A minibinder for an RNA-binding S4 domain, one mutation at a time

The target is an RNA-binding S4 domain-containing protein from Alphaproteobacteria, and the sequence used here may be only one domain of it. S4 domains are small folds that typically bind RNA.

Target sequence: MVADGREAQRLDAWLWCARLRKTRADCAKLVEAGVVRINRLPTDKPHARVRPGDVLTIAQGRGETGRIAVWRVVALAERRGPAAEAQALYEDLSGTG

The binder is an 81-residue minibinder with three helices joined by loops.

Starting binder sequence: SNYPPSLSEDEQLEEIFWDLAKRADDLEDILNEGGELSARQRRWYDIFEAFVTEGGEVTEAEKRAVRDNRAELLEFIAENQ

In silico complex, binder last:
């Protein structure tokens, strides 16, 4: 039975694998800007840990529209794969109306 | 070369784009560790930066840029493996 760090992943790496932004550096900058919450708790640490079941709130948009993405973490990422793999990492809760 | 021939052209363009983005991150890591990019690495990094846009979705303009520069971009990817 395997435990420990295998159940958590860096927030910036996970967001990059989920294709929130096109580079890992941009994902880290987004987190440092304070627009991401893990389970409603704000963080500015790109290395904050995320686990399956966590709910991320991502405040996007400035200027034209303020949008809030609400994603439930479904799985941790083994790699940054094709778009379908990225979409399978989370469940988009913001569109359930 | 890891672009399966069964992918549509659109899917191949996206895969090439994401491979370029990964290479750009590798170059960024070199810089963050206090290293310097070679002249060729700086040129390819600048090329990517010239057409990448913010956001998480590959735009039609980005796919067009990949298509229009496919040979040069594939050469860049191959040189950084």
């Amino acid at each position: 039975m395997v435990a420990d760090g295998r159940e958590a992943q860096r927030l910036d790496a996970w967001l990059w694998c989920a294709r929130l932004r096109k580079t890992r550096a941009d994902c880290a900058k987004l987190v440092e800007a304070g627009v991401v919450r893990i389970n409603r708790l704000p963080t500015d640490k790109p290395h904050a840990r995320v686990r399956p079941g966590d709910v991320l709130t991502i405040a996007q948009g400035r200027g034209e529209t303020g949008r809030i993405a609400v994603w439930r973490v479904v799985a941790l990422a083994e790699r940054r794969g094709p778009a379908a793999e990225a979409q399978a990492l989370y469940e988009d809760l913001s569109g359930t109306g | 070369s890891n672009y399966p021939p069964s992918l549509s052209e659109d899917e191949q363009l996206e895969e090439i784009f994401w491979d370029l983005a990964k290479r750009a991150d590798d170059l960024e890591d070199i810089l963050n560790e206090g290293g310097e990019l070679s002249a060729r690495q700086r040129r390819w990094y600048d090329i990517f930066e010239a057409f990448v846009t913010e956001g998480g979705e590959v735009t039609e303009a980005e796919k067009r840029a990949v298509r229009d520069n496919r040979a040069e971009l594939l050469e860049f990817i191959a040189e950084n493996q």

How does the starting design sit? The model gives it no placement that can be trusted, so its contacts are open questions. The region of the target at issue is rich in positive charge, with R19, R21, K22, R24 and R80, plus an aromatic residue, W16. Structures and rankings alike are computed, not measured: they come from a model's own judgment of the interface, and nobody knows here whether any design really binds. Each candidate is compared with the reference, the best design so far, and replaces it only if it ranks higher.

1. Q: What does E14D do in the binder's helix 1? It shortens an acidic side chain and keeps its charge. The starting pose is too uncertain to say what E14 touches.
A: The candidate ranks level with the reference, which stays. D14 has no dependable pose either, so contacts cannot explain the result. With the charge unchanged, a small effect is plausible.

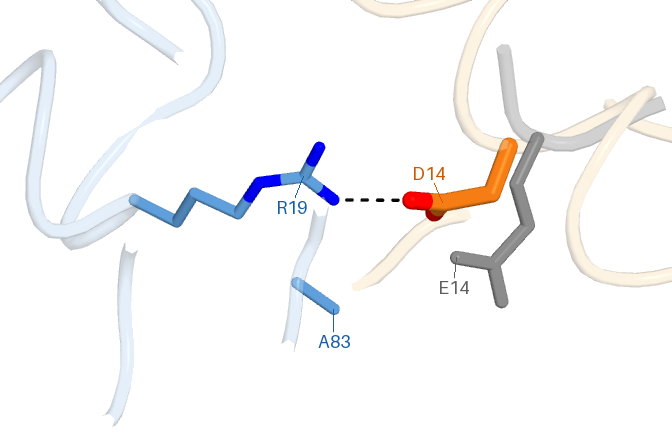
E14D in close-up, old side chain gray, new one orange, and target residues R19 and A83 blue. Only one of the repeated predictions is pictured each time, with dashes for its possible hydrogen bonds; only those that persist from model to model count as bonds in the text.

2. Q: What if the same trim is made next door, with E15D? This is also in helix 1, and again the contacts of E15 in the reference are unknown.
A: This one ranks lower and is dropped. D15 has no reliable placement. The charge survives, so the shorter reach of aspartate may be what costs it, though no contact confirms that.

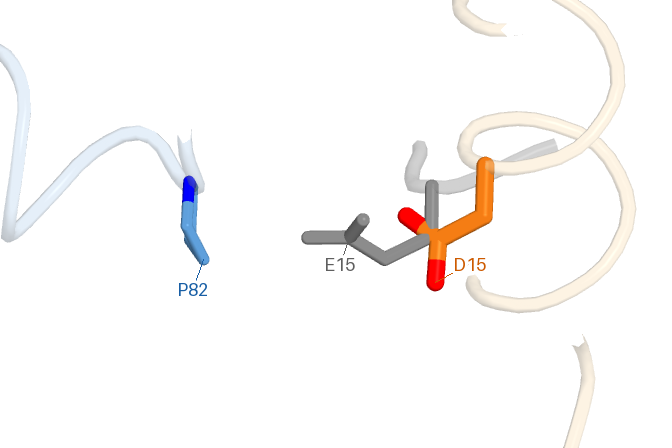
E15D in close-up, with target residue P82.

3. Q: Does the charge at position 11 matter? E11Q, near the start of helix 1, swaps an acid for a neutral side chain of similar size. What E11 touches is not known.
A: The candidate ranks higher and becomes the reference. Now there is a pose to read, but in it Q11 makes no lasting contact with the target. The contacts therefore do not explain the gain.

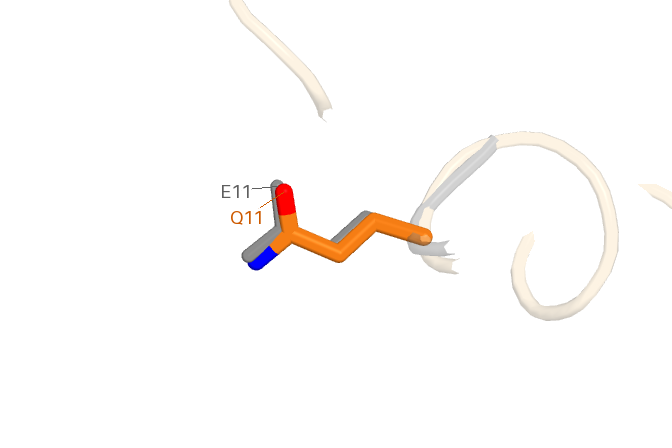
E11Q in close-up, the old binder laid onto the new pose, with no target residue close enough to draw.

4. Q: How does K22E fare? The binder's K22, in helix 1, only grazes the target's R80, and the mutation turns a positive side chain negative.
A: It ranks lower, and the reference stays. An acid near an arginine looks attractive on paper, but E22 has no pose firm enough to show whether they pair. The cause remains open.

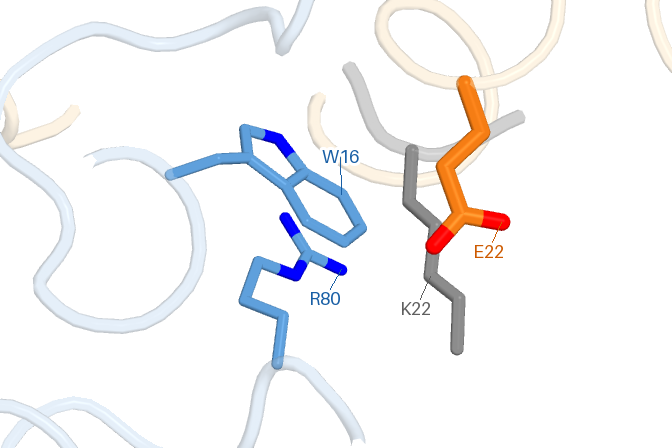
K22E in close-up, with target residues W16 and R80.

5. Q: What happens when two mutations arrive together in helix 3, E72D + L74V? Both trim a side chain while keeping its character, and neither E72 nor L74 holds a lasting contact with the target.
A: The pair ranks higher and is carried forward, with no way to divide the credit. D72 and V74 do not touch the target steadily either. Elsewhere, the binder's D25 loses a hydrogen bond to W16, its packing against T23 and a backbone hydrogen bond to R24. The contacts would not have forecast this gain.

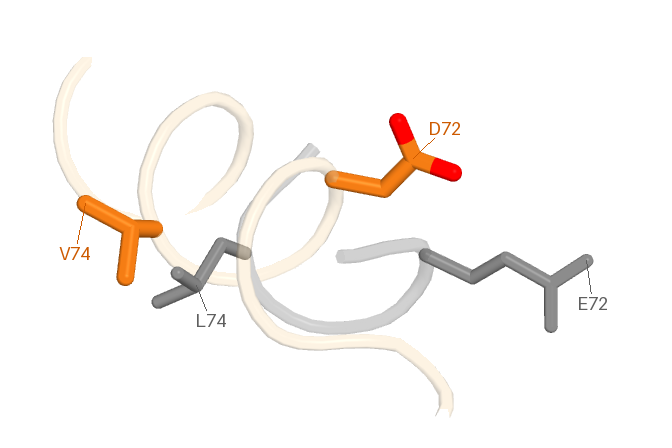
E72D + L74V in close-up, with no target residue close enough to draw.

6. Q: Can the loop between helices 2 and 3 take a large aromatic? G55Y puts tyrosine where a glycine lightly brushes the target's R21, K22 and D26.
A: The candidate ranks far lower, so G55 stays. The model no longer finds a convincing pose. Tyrosine's bulk, in a spot where glycine sits close to the target, is a likely reason.

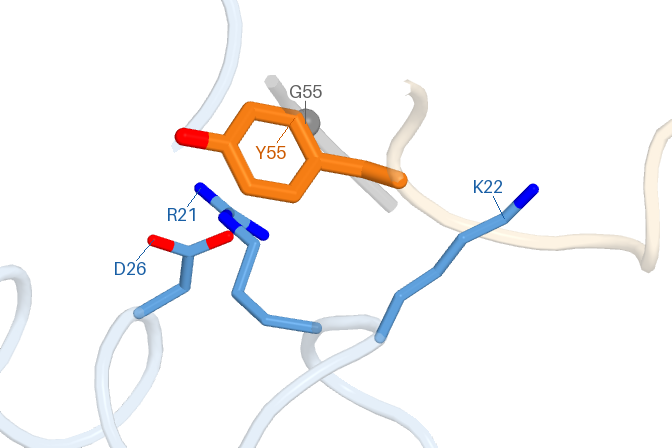
G55Y in close-up, with target residues R21, K22 and D26.

7. Q: And an aromatic in helix 3? A65F replaces a small side chain that has no steady contact with the target.
A: It ranks higher and becomes the reference. F65 does not hold onto the target either. The binder's D25 gains hydrogen bonds to W16 and to the backbone of R24 but loses its salt bridge with R24, while E54 comes to pack against the target's D26. A large greasy side chain may help the binder's own packing, though the contacts cannot show that.

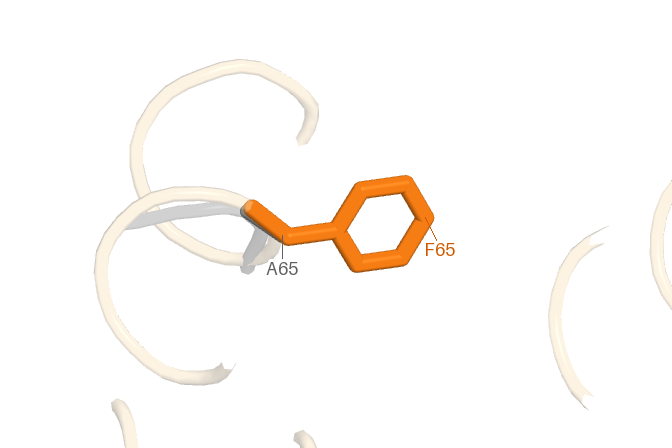
A65F in close-up, with no target residue close enough to draw.

8. Q: What does W18 contribute? In helix 1 it lies against the target's R19, R21, K22 and R80, and its backbone hydrogen-bonds to R80. W18E trades this broad aromatic for an acid.
A: The candidate ranks far lower and is dropped, with no credible pose left. Negative charge should suit so basic a neighborhood, so the loss of a large aromatic surface is the likelier problem.

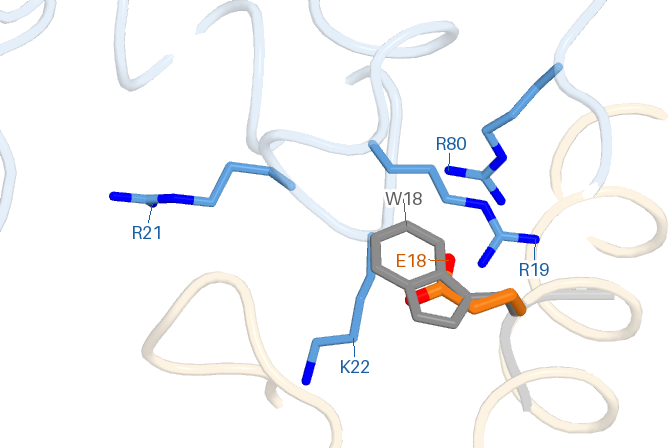
W18E in close-up, laid onto the reference's pose, with target residues R19, R21, K22 and R80.

9. Q: Must position 25 be acidic? The binder's D25, in helix 1, hydrogen-bonds to W16 and to the backbone of R24, and packs against both residues. D25S keeps a small polar side chain but removes the charge.
A: It ranks far lower, and D25 stays. S25 still packs against W16 and makes a hydrogen bond to R24, but the one to W16 is gone. Serine also has no negative charge to offer R24, which probably matters.

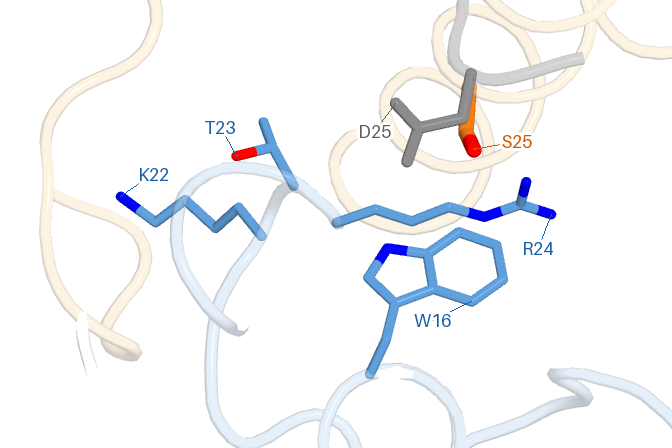
D25S in close-up, with target residues W16, K22, T23 and R24.

10. Q: Is the neighboring loop glycine any freer to change? G56 skims the target's L20 and R21, and G56R gives it a long, positively charged side chain.
A: This ranks far lower, and the reference holds. No solid pose remains. Bringing positive charge close to R21 is probably unfavorable.

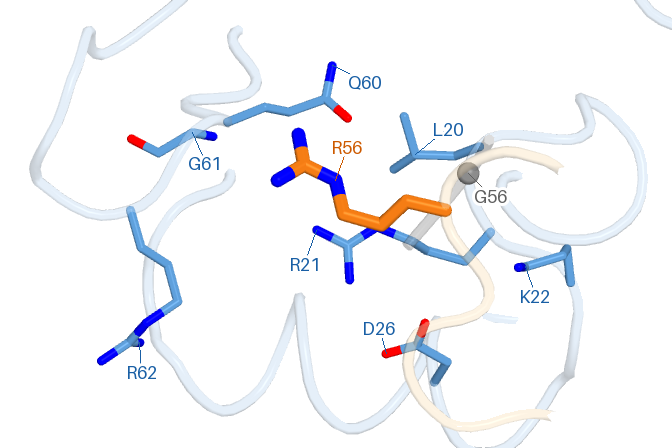
G56R in close-up, laid onto the reference's pose, with target residues L20, R21, K22, D26, Q60, G61 and R62.

11. Q: Could a longer polar side chain do more at position 21? The binder's A21, in helix 1, makes only light contact with the target's K22 and R80. A21Q extends it.
A: Far from helping, it ranks far lower and is rejected. The pose is no longer trustworthy. Alanine sits close to the target, so the extra size is a reasonable suspect.

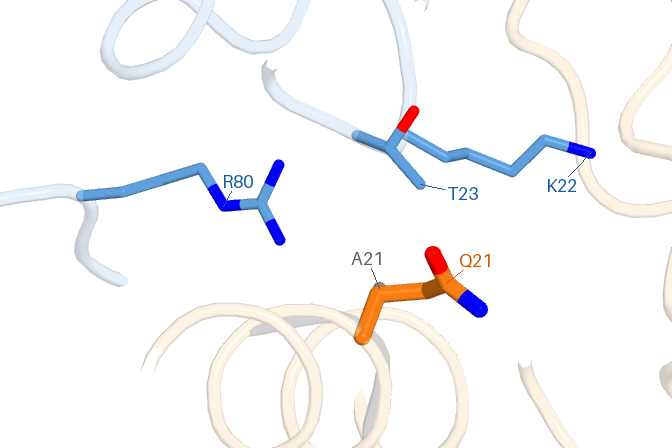
A21Q in close-up, laid onto the reference's pose, with target residues K22, T23 and R80.

12. Q: What if F17 becomes charged? This helix 1 aromatic packs against the target's K22, and F17R replaces it with arginine.
A: The candidate ranks far lower, so F17 is kept. The model loses its confident placement. Arginine sets a positive charge beside a lysine, where like charges should repel.

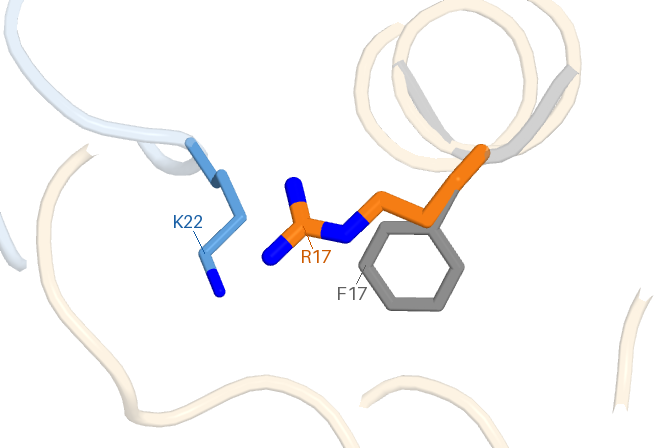
F17R in close-up, laid onto the reference's pose, with target residue K22.

13. Q: Does position 21 accept a greasy side chain instead? A21V is a smaller step up in size than glutamine, again from an alanine that lightly meets the target's K22 and R80.
A: It too ranks far lower, and A21 remains. V21 has no dependable pose. Since a polar and a greasy replacement both fall, added size fits the two results better than polarity does.

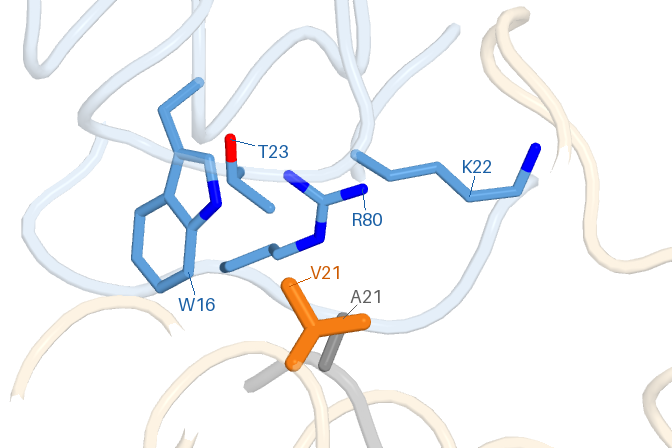
A21V in close-up, with target residues W16, K22, T23 and R80.

14. Q: How much does a valine at the edge matter? V58, in the loop leading to helix 3, just reaches the target's K22. V58A trims it.
A: The candidate ranks far lower and is set aside, its pose no longer believable. Alanine offers less greasy surface, which may hurt, but so light a contact hardly accounts for so large a drop.

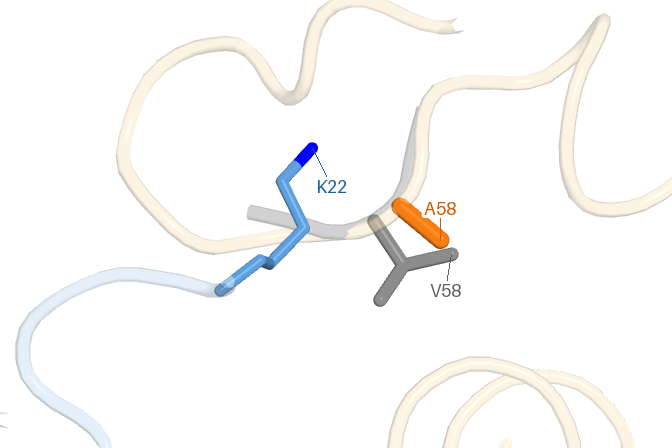
V58A in close-up, laid onto the reference's pose, with target residue K22.

15. Q: What does reversing a charge away from the contacts do? E49, in helix 2, has no steady hold on the target, and E49K makes it positive.
A: It ranks higher and becomes the reference. K49 has no lasting target contact either. Elsewhere, the binder's K22 gains a hydrogen bond to the backbone of R80, while E54 and G55 lose their contacts with the target's D26. That mixed picture does not settle the cause.

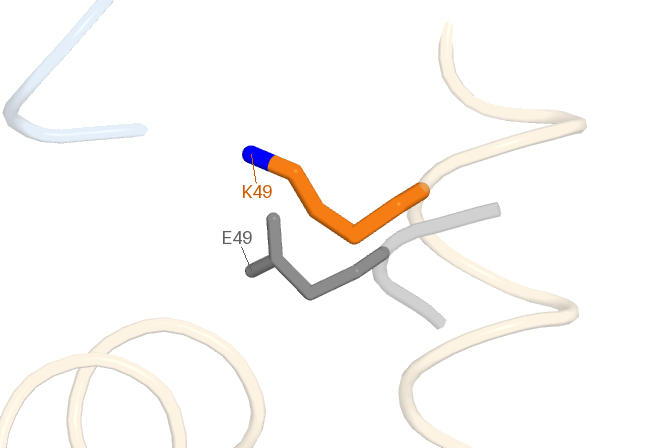
E49K in close-up, with no target residue close enough to draw.

16. Q: Can a residue that misses the target still matter? L13, in helix 1, makes no steady contact with it, and L13A cuts the side chain down.
A: The candidate ranks far lower, and L13 stays. No reliable pose survives. Losing greasy bulk may weaken the binder's own packing, though target contacts cannot test that idea.

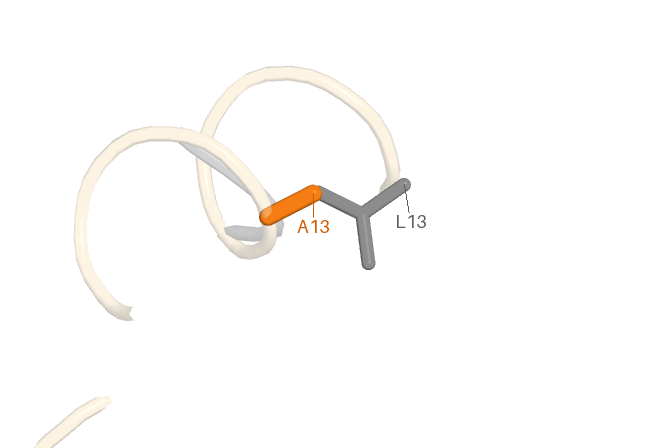
L13A in close-up, laid onto the reference's pose, with no target residue close enough to draw.

17. Q: What of E15, now that its partner is visible? In the reference it forms a salt bridge with the target's R19. E15M swaps the acid for a neutral, greasy side chain.
A: This ranks far lower and goes no further. The confident pose disappears. Methionine cannot form a salt bridge with arginine, a likely part of the loss.

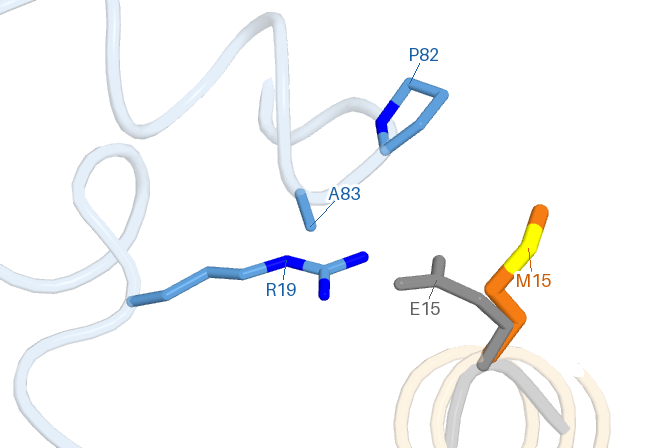
E15M in close-up, laid onto the reference's pose, with target residues R19, P82 and A83.

18. Q: Does K22E behave differently against this reference, joined by L73I? The binder's K22 now packs against W16 and hydrogen-bonds to the backbone of R80. L73, in helix 3, has no steady target contact.
A: The pair ranks lower, and the reference stands. E22 still packs against W16 and forms a salt bridge with R80, I73 touches nothing steadily, and A21 loses its packing against the target's K22. The new salt bridge evidently does not make up the difference, and the share owed to each mutation is unclear.

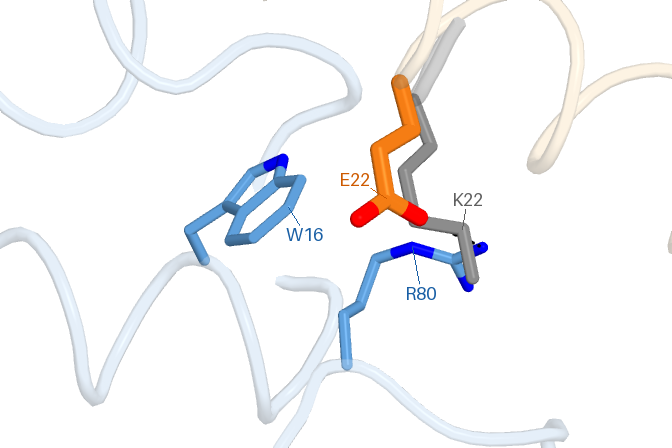
The K22E site in the K22E + L73I candidate, with target residues W16 and R80.

19. Q: Is position 55 closed to every side chain? G55 makes a backbone hydrogen bond to the target's K22, and G55D adds a small acid.
A: The candidate ranks about the same, so the reference is unchanged. D55 keeps that backbone hydrogen bond. Aspartate is much smaller than tyrosine, which may be why it is tolerated here.

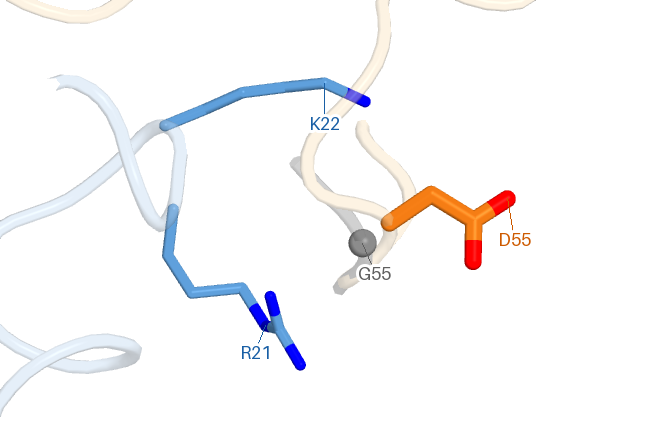
G55D in close-up, with target residues R21 and K22.

The best design overall is therefore the starting sequence with E11Q, A65F, E49K and the pair E72D + L74V. It ranks far higher than the start, and its predicted interface is a confident one.

Final binder sequence: SNYPPSLSEDQQLEEIFWDLAKRADDLEDILNEGGELSARQRRWYDIFKAFVTEGGEVTEAEKRFVRDNRADLVEFIAENQ

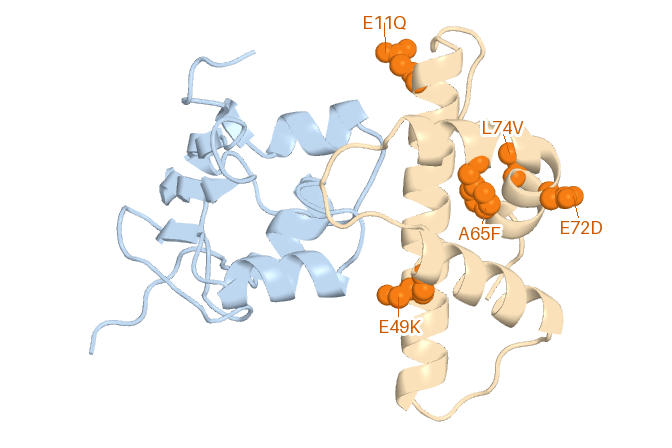
The whole final complex, target pale blue and binder pale orange, with the changed side chains as orange spheres.

What does this target want from a binder? The predictions favor a first helix that pairs greasy surface with acids. W18 is the broad aromatic anchor, lying against R19, R21, K22 and R80, and F17 packs against K22. Both are best left aromatic, judging by the single replacement tried at each. Position 21 wants to stay as small as alanine.

Acids suit the arginines. E15 pairs with R19, and both replacements there rank lower, even the one that keeps the charge. D25 bonds with W16 and R24, and serine is a poor stand-in. D26 and D29 on the binder also form salt bridges with R24, and E62 does so with K22, but these three are untested. Charge matching is not the whole story: the binder's own K22 does better than glutamate, although one of those two comparisons includes a second mutation.

In the loop, backbone hydrogen bonds from T53, G55 and E57 hold the target's K22, while that of E54 reaches R21. The predictions favor little bulk at 55, where aspartate passes and tyrosine does not, no arginine at 56, and valine over alanine at 58. L13 also deserves to stay, despite never steadily touching the target.

Finally, every mutation carried forward lies outside the direct contacts. Why they help remains unexplained, but the predictions favor keeping the contact surface intact and looking for gains around it.